# Mutating a minibinder against the ribonuclease VapC

The target was VapC, a bacterial ribonuclease, and the starting design was an 87-residue minibinder. All structures and outcomes here are predictions, with no affinity measurements behind them.

Target sequence: MILLDSDVVIDLLREYPPAVAWLNTLGEEEEIALPGFVVMELVQGCRNKEEQQHLCRAIIPYGVVWLTPDDCDRALEVFLKYRLSHGAGLLDVLIAQTAIALGVPLYTFNQKHYRFMKGLQTVQPYTRL

Starting design: SKAKVIRFKSPKIEAVMYALVFWLDDLEKIDDDEEFEKRMKQLEEFASKLIKELEEEASSEEDKEEIKLLLEVFKSLVRMIEVVRKN

Here is the predicted structure of the unmutated complex.
Amino acid sequence: MILLDSDVVIDLLREYPPAVAWLNTLGEEEEIALPGFVVMELVQGCRNKEEQQHLCRAIIPYGVVWLTPDDCDRALEVFLKYRLSHGAGLLDVLIAQTAIALGVPLYTFNQKHYRFMKGLQTVQPYTRL
Amino acid sequence: SKAKVIRFKSPKIEAVMYALVFWLDDLEKIDDDEEFEKRMKQLEEFASKLIKELEEEASSEEDKEEIKLLLEVFKSLVRMIEVVRKN
Repeated sequence: MILLDSDVVIDLLREYPPAVAWLNTLGEEEEIALPGFVVMELVQGCRNKEEQQHLCRAIIPYGVVWLTPDDCDRALEVFLKYRLSHGAGLLDVLIAQTAIALGVPLYTFNQKHYRFMKGLQTVQPYTRL
Repeated sequence: SKAKVIRFKSPKIEAVMYALVFWLDDLEKIDDDEEFEKRMKQLEEFASKLIKELEEEASSEEDKEEIKLLLEVFKSLVRMIEVVRKN
């Protein structure tokens, strides 16, 4: 299983050729999932109902996963520790904690943003041209 | 055996989860303490109504378990927002 961050999902929704090519390199057995907080961030970026409906249809093939109460507590501890020193966003911490809880990599272009998240594995899936 | 994450199989239950989390995100941005408390009370009343409706419509043990998980996560997120605000 792998998790996608919002930036990778946006590239796939736009049918950006490197993103589509990368997706096609994954084995058919690889489960791709989205943190629910990623879906929220994507919905907030929609300009109208048509974009929102398109997003909802496009993410149907992916599993959506949510944090347990215990991992919400762990995310809160990390956020309070790093919000001032690293400019950590609460939503980013919740997304990262989802990947940590599963023990799976988060696919993102914001690897530097997540460096303070102990136990998080991040992967850049392709090069943006 | 302990689930590492929550997966909602019911689209209706998951839609309620999204609605509650969106409202919490908007509420977290309110600076005024009196407005925050007013809106938090409105959210908790709205959440109670939605969860009651889900419980009345639940026909399977899986749905009942998912509604319980939804409520537990919502309460954790409310607590998180309250702690963040005080710090």

The binder's N-terminal loop ran beside the target's Val65 and Trp66, with Ile6 making a backbone hydrogen bond to that tryptophan. Its first helix laid Met17, Tyr18, Val21 and Phe22 on a hydrophobic patch formed by the target's Phe37, Val39, Met40 and Trp66. Its third helix crossed the target's Pro69 and set Met80 among Cys72, Leu76, Leu90 and Leu94. Each mutant was made from, and compared with, the best design so far, called the parent. Mutated residues always belong to the binder.

Mutant 1. Changing Lys2 to Tyr, Ile6 to Phe, Phe8 to Tyr and Phe22 to Tyr gave a large predicted loss. Position 2 traded a salt bridge with the target's Asp70 for packing on Met1 and Leu102, and Tyr22 no longer reached the target's Val43. Phe6 kept the backbone hydrogen bond and added the target's Leu67, but the extra aromatic packing did not make this a better design.

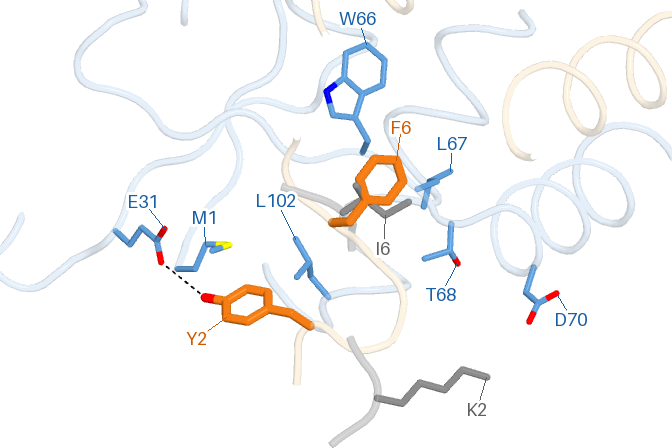
Ile6 to Phe and Lys2 to Tyr near the target's Trp66, Leu67, Asp70 and Leu102, with old side chains gray, new ones orange and target residues blue. Dashes in these pictures mark polar contacts in a single prediction; the text goes by what most predictions agree on, which may be fewer bonds.

Mutant 2. With Phe8 to Ile, Glu14 to Ala, Phe22 to Asn and Arg79 to Tyr, the design scored far below the parent. Ala14 could not hydrogen-bond to the target's Trp66, Asn22 only grazed Val43, and Tyr79 offered nothing in place of the salt bridge to Asp73. The binder shifted, and its Ile6 now paired with the backbone of the target's Val64 instead of Trp66. Removing several anchors at once probably let it slide.

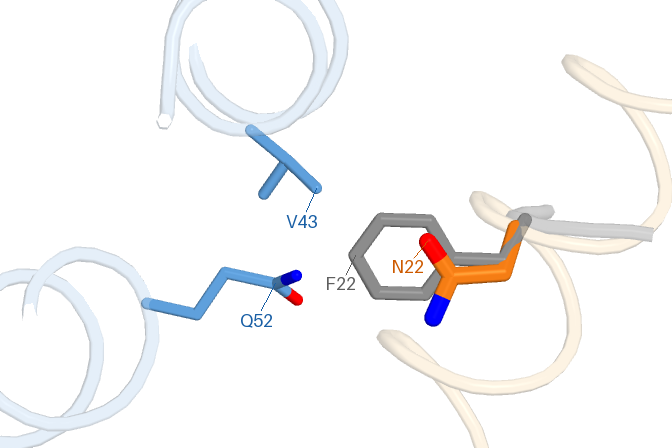
Phe22 to Asn beside the target's Val43 and Gln52, with the old binder laid onto the new pose.

Mutant 3. The combination of Lys4 to Met, Glu14 to Asp, Met17 to Arg and Met80 to Ile was strongly disfavored by the calculation. The binder could not be placed reliably, so there were no new contacts to read. Putting a charge where Met17 had lain on the target's Trp66, or a shorter, branched residue among the leucines around Met80, could each have contributed.

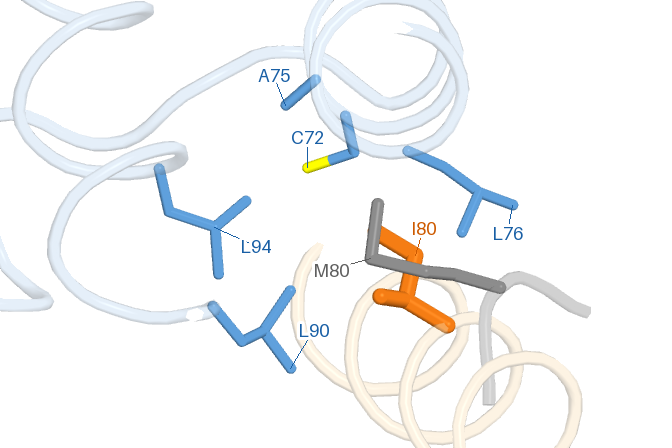
Met80 to Ile with the target's Cys72, Ala75, Leu76, Leu90 and Leu94.

Mutant 4. Ser76 to Arg, alone in the third helix, was predicted to strengthen binding. Serine had touched only the target's Pro69. Arginine packed on both Pro69 and Cys72 and took over the salt bridge to Asp73 from the binder's Arg79, while the binder's Leu69 and Glu72 also settled against the proline. The site seems to suit a long side chain that can lie on a nonpolar surface and end in a positive charge. This mutant became the parent.

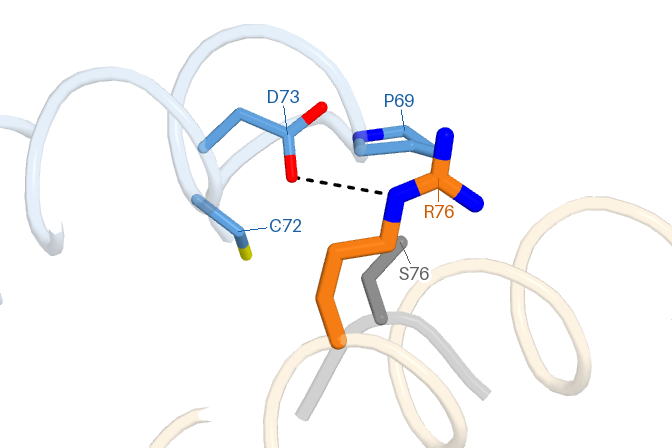
Ser76 to Arg with the target's Pro69, Cys72 and Asp73.

Mutant 5. Phe8 to Pro, Tyr18 to Phe, Glu72 to Pro and Ile81 to Thr made the design much less likely to bind, by the model. Phe18 left the target's Trp66 for Cys56 and Ile59. The binder's Glu14 lost its hydrogen bond to that tryptophan, and its Ile6 lost Leu67 and Thr68. Pro72 still touched the target's Pro69, but proline lacks a backbone NH and may have strained the helix.

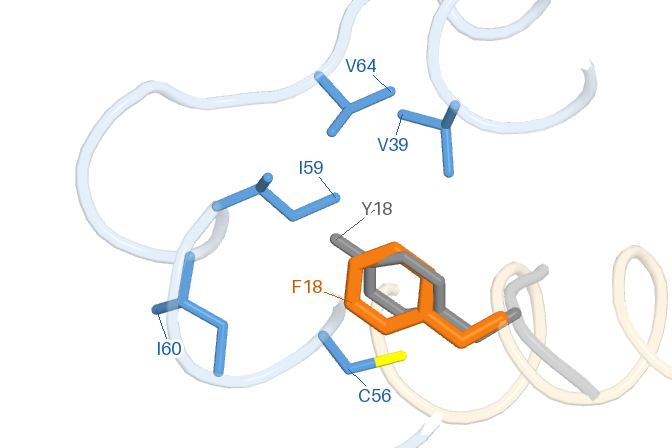
Tyr18 to Phe among the target's Val39, Cys56, Ile59, Ile60 and Val64, with the old binder laid onto the new pose.

Mutant 6. Ile6 to Val, Tyr18 to Trp, Glu72 to Asp and Asn87 to Glu together scored below the parent. Glu87 gained a salt bridge with the target's Arg83, but the shorter Val6 lost Leu67. Trp18 added the target's Val64, while along the same helix Glu14 lost its hydrogen bond, Val21 left the target's Phe37 and Phe22 left Met40. A new charge pair at the edge apparently could not repay looser central packing.

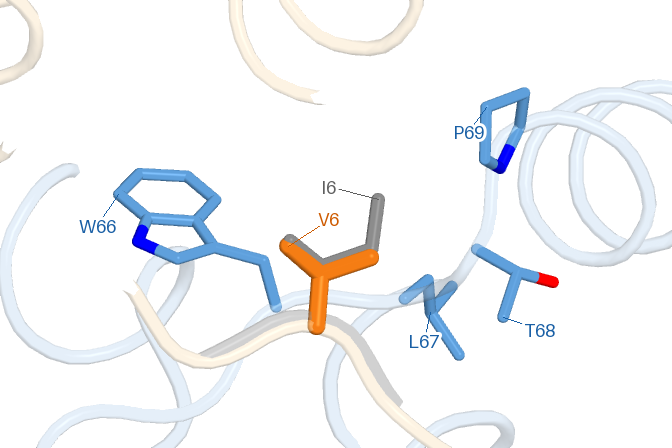
Ile6 to Val with the target's Trp66, Leu67, Thr68 and Pro69.

Mutant 7. Lys2 to Arg, Val21 to Ile, Phe22 to Ile and Arg76 to Lys were predicted to weaken binding. Lys76 preserved the packing and the salt bridge to the target's Asp73, so the cause may have lain elsewhere. Arg2 lost the target's Asp70, Ile21 lost Phe37, and Ile22 held only Val43. Even conservative swaps can change which neighbors a side chain reaches.

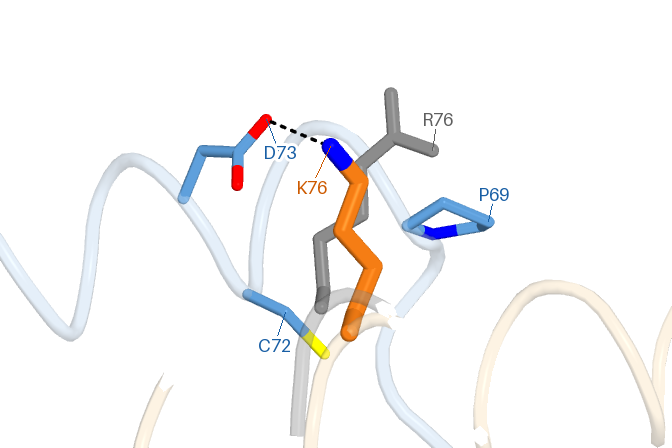
Arg76 to Lys beside the target's Pro69, Cys72 and Asp73.

Mutant 8. A large predicted loss followed Ala3 to Ser, Tyr18 to Phe, Leu69 to Met and Arg76 to Ile. Ile76 still covered the target's Pro69 and Cys72 but could not pair with Asp73, which returned to the binder's Arg79. Met69 came away from the proline. Phe18 stayed on the target's Trp66 this time, yet the binder's Glu14 again lost its hydrogen bond there.

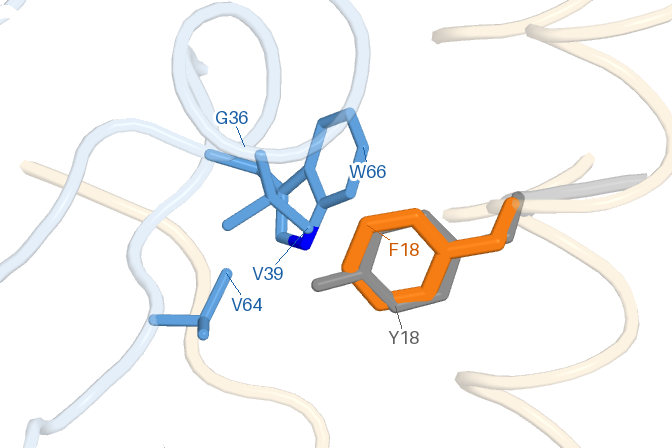
Tyr18 to Phe with the target's Gly36, Val39, Val64 and Trp66.

Mutant 9. The single mutation Val5 to Gln was disfavored by the calculation. Glutamine touched the same target residues, Val65 and Leu102, and the only lost contact was between the binder's Leu69 and the target's Pro69. The contacts explain little here, though a polar amide is plausibly a poorer partner than valine for two aliphatic side chains.

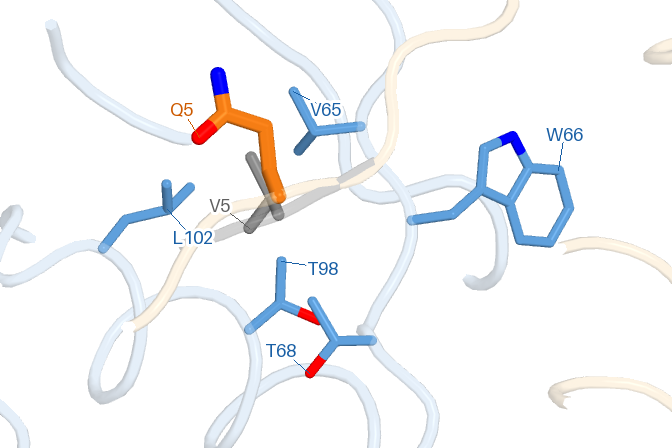
Val5 to Gln near the target's Val65, Trp66, Thr98 and Leu102.

Mutant 10. Asn87 to Gln scored about level with the parent and was not carried forward. The binder's last residue exchanged a backbone hydrogen bond to the target's Arg83 for packing on Leu80 and Arg83. At a chain end, one modest contact may be worth about as much as another.

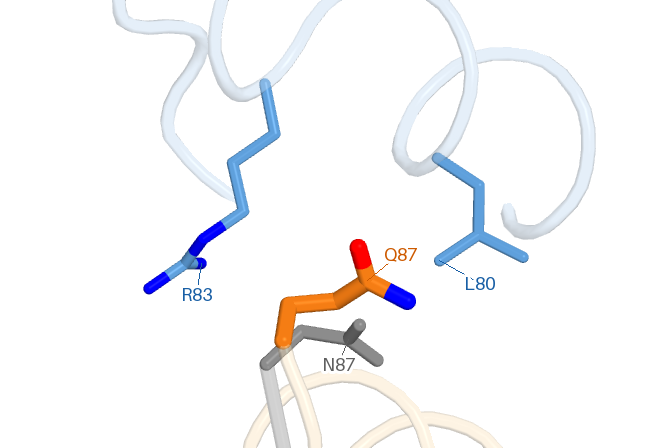
Asn87 to Gln beside the target's Leu80 and Arg83.

Mutant 11. By the model, Ile6 to Trp, Phe8 to His, Leu77 to Phe and Ile81 to Glu left the design far less likely to bind. The pose shifted and the loop changed register, with Trp6 bonding to the backbone of the target's Val64 and His8 leaving Trp66 for Ile60. The binder's Lys4 and Val5 both lost the target's Leu102. Phe77 reached Met40, Leu90, Leu91 and Leu94 on the target, but that broader packing did not rescue the design.

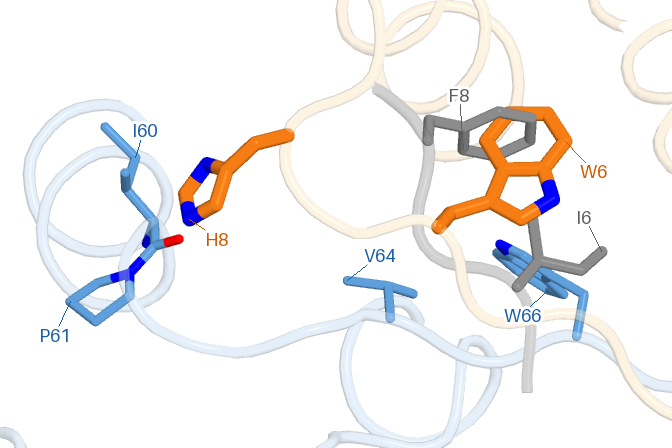
Ile6 to Trp and Phe8 to His near the target's Ile60, Val64 and Trp66, with the old binder laid onto the new pose.

Mutant 12. Ile6 to Ala, with no other mutation, scored far below the parent. The backbone hydrogen bond to the target's Trp66 survived, as did some packing on it, but the contacts with Leu67 and Thr68 disappeared. This isolated the side chain's contribution and suggested that backbone pairing needs hydrophobic bulk beside it.

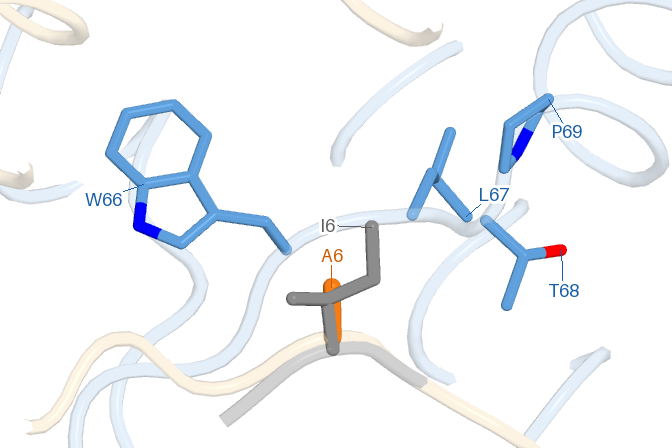
Ile6 to Ala with the target's Trp66, Leu67, Thr68 and Pro69.

Mutant 13. The calculation strongly disfavored Ile6 to Phe, Tyr18 to Phe, Asp25 to Asn and Arg76 to Ser. Phe6 retained isoleucine's partners, and Asn25 kept the hydrogen bond to the target's Gln44. Ser76, however, gave up the target's Cys72 and Asp73, undoing the mutation that had helped in mutant 4. That probably explained part of the loss, although Phe18 had also appeared in mutants 5 and 8 and remained a suspect.

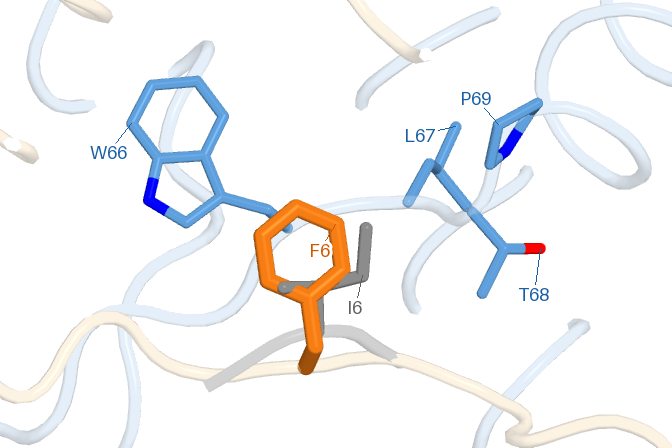
Ile6 to Phe against the target's Trp66, Leu67, Thr68 and Pro69.

Mutant 14. Ala3 to Leu, Met17 to Ala, Phe22 to Leu and Lys29 to Tyr produced a predicted loss. Leu22 kept all of phenylalanine's target partners, Leu3 packed on the target's Thr68, and Tyr29 found no lasting contact. The contacts gave no clear reason for the result. Ala17 still touched the target's Trp66, but presumably covered less of the ring than methionine had.

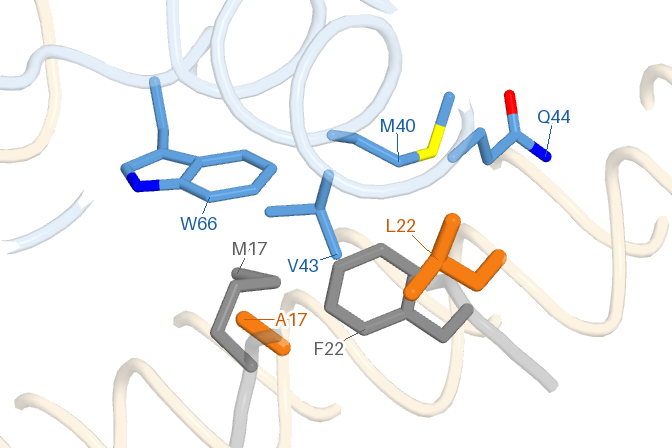
Phe22 to Leu and Met17 to Ala with the target's Met40, Val43, Gln44 and Trp66.

Mutant 15. Val21 to Ala, Phe22 to Tyr, Asp25 to Glu and Ile81 to Val were predicted to weaken binding greatly. Ala21 lost the target's Phe37 and Trp66, Tyr22 retained only Gln44, and Glu25 no longer hydrogen-bonded to that glutamine. The first helix had thus released much of the hydrophobic patch, a likely source of the loss.

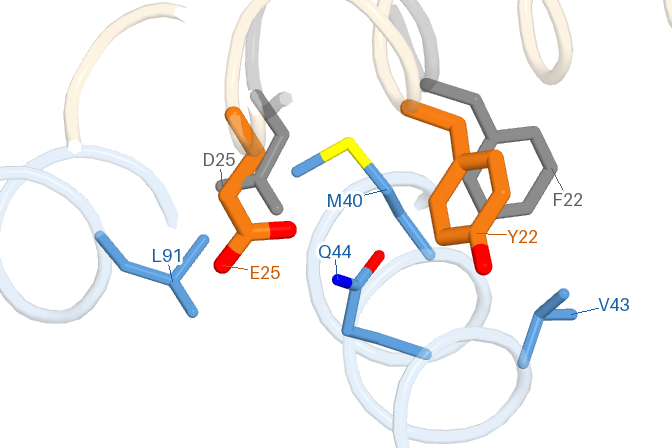
Phe22 to Tyr and Asp25 to Glu near the target's Met40, Val43, Gln44 and Leu91.

Mutant 16. Phe22 to Ala, Asp25 to His, Lys75 to Ala and Val84 to Gly gave a predicted gain. Ala22 lost the target's Val43 but kept Met40 and Gln44, adding a backbone hydrogen bond to the latter. His25 packed on the target's Met40 and Leu91, while the binder's Asp26 took over its hydrogen bond to Gln44 and its Tyr18 gained Gly36 and Met40. Gly84 traded packing on the target's Phe79 and Leu90 for a backbone hydrogen bond to Arg83, and position 75 made no stable contact before or after. The small Ala22 may have let the helix sit closer, but no single mutation could be credited. All four were kept.

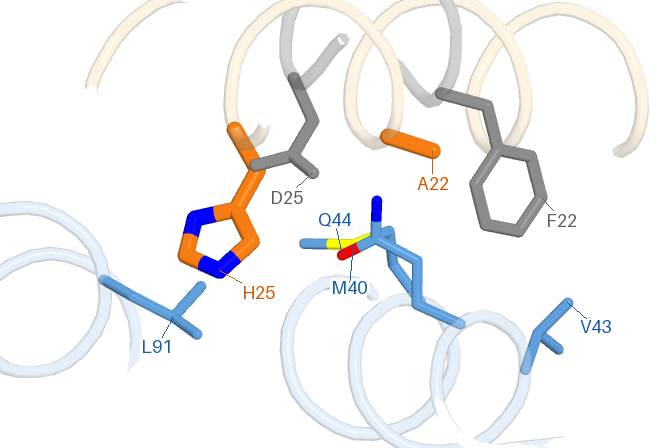
Phe22 to Ala and Asp25 to His with the target's Met40, Val43, Gln44 and Leu91.

Mutant 16, which also carried Ser76 to Arg, was the best design overall. It scored far above the starting design, and its interface was predicted with confidence.

Final design: SKAKVIRFKSPKIEAVMYALVAWLHDLEKIDDDEEFEKRMKQLEEFASKLIKELEEEASSEEDKEEIKLLLEVFARLVRMIEVGRKN

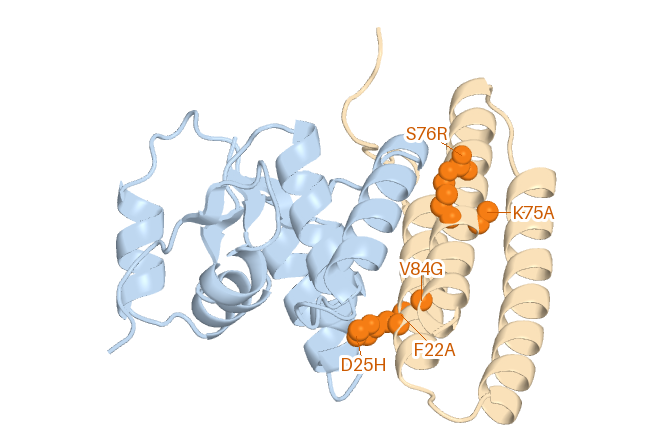
The final complex, with the target pale blue, the binder pale orange and side chains that differ from the start as orange spheres.

Against VapC, the predictions favored a binder that surrounded the target's Trp66 and covered the neighboring Met40 patch. In the binder's loop, that meant a backbone hydrogen bond and isoleucine's bulk at position 6, with nonpolar Val5 on the target's Val65 and Leu102. In the third helix, it meant a long, positive side chain at position 76, reaching over the target's Pro69 to Asp73. Single mutations supported each of these choices.

The remaining preferences rested on grouped mutations and were less certain. The calculation favored keeping the binder's Phe8, Glu14, Met17, Tyr18 and Val21 around the target's Trp66, and its Met80 among the target's leucines. It also favored a small residue at position 22 in combination with His25, Ala75 and Gly84. The predictions argued against shrinking Ile6, making Val5 polar, shifting the loop's register, or giving up central packing for contacts at the rim.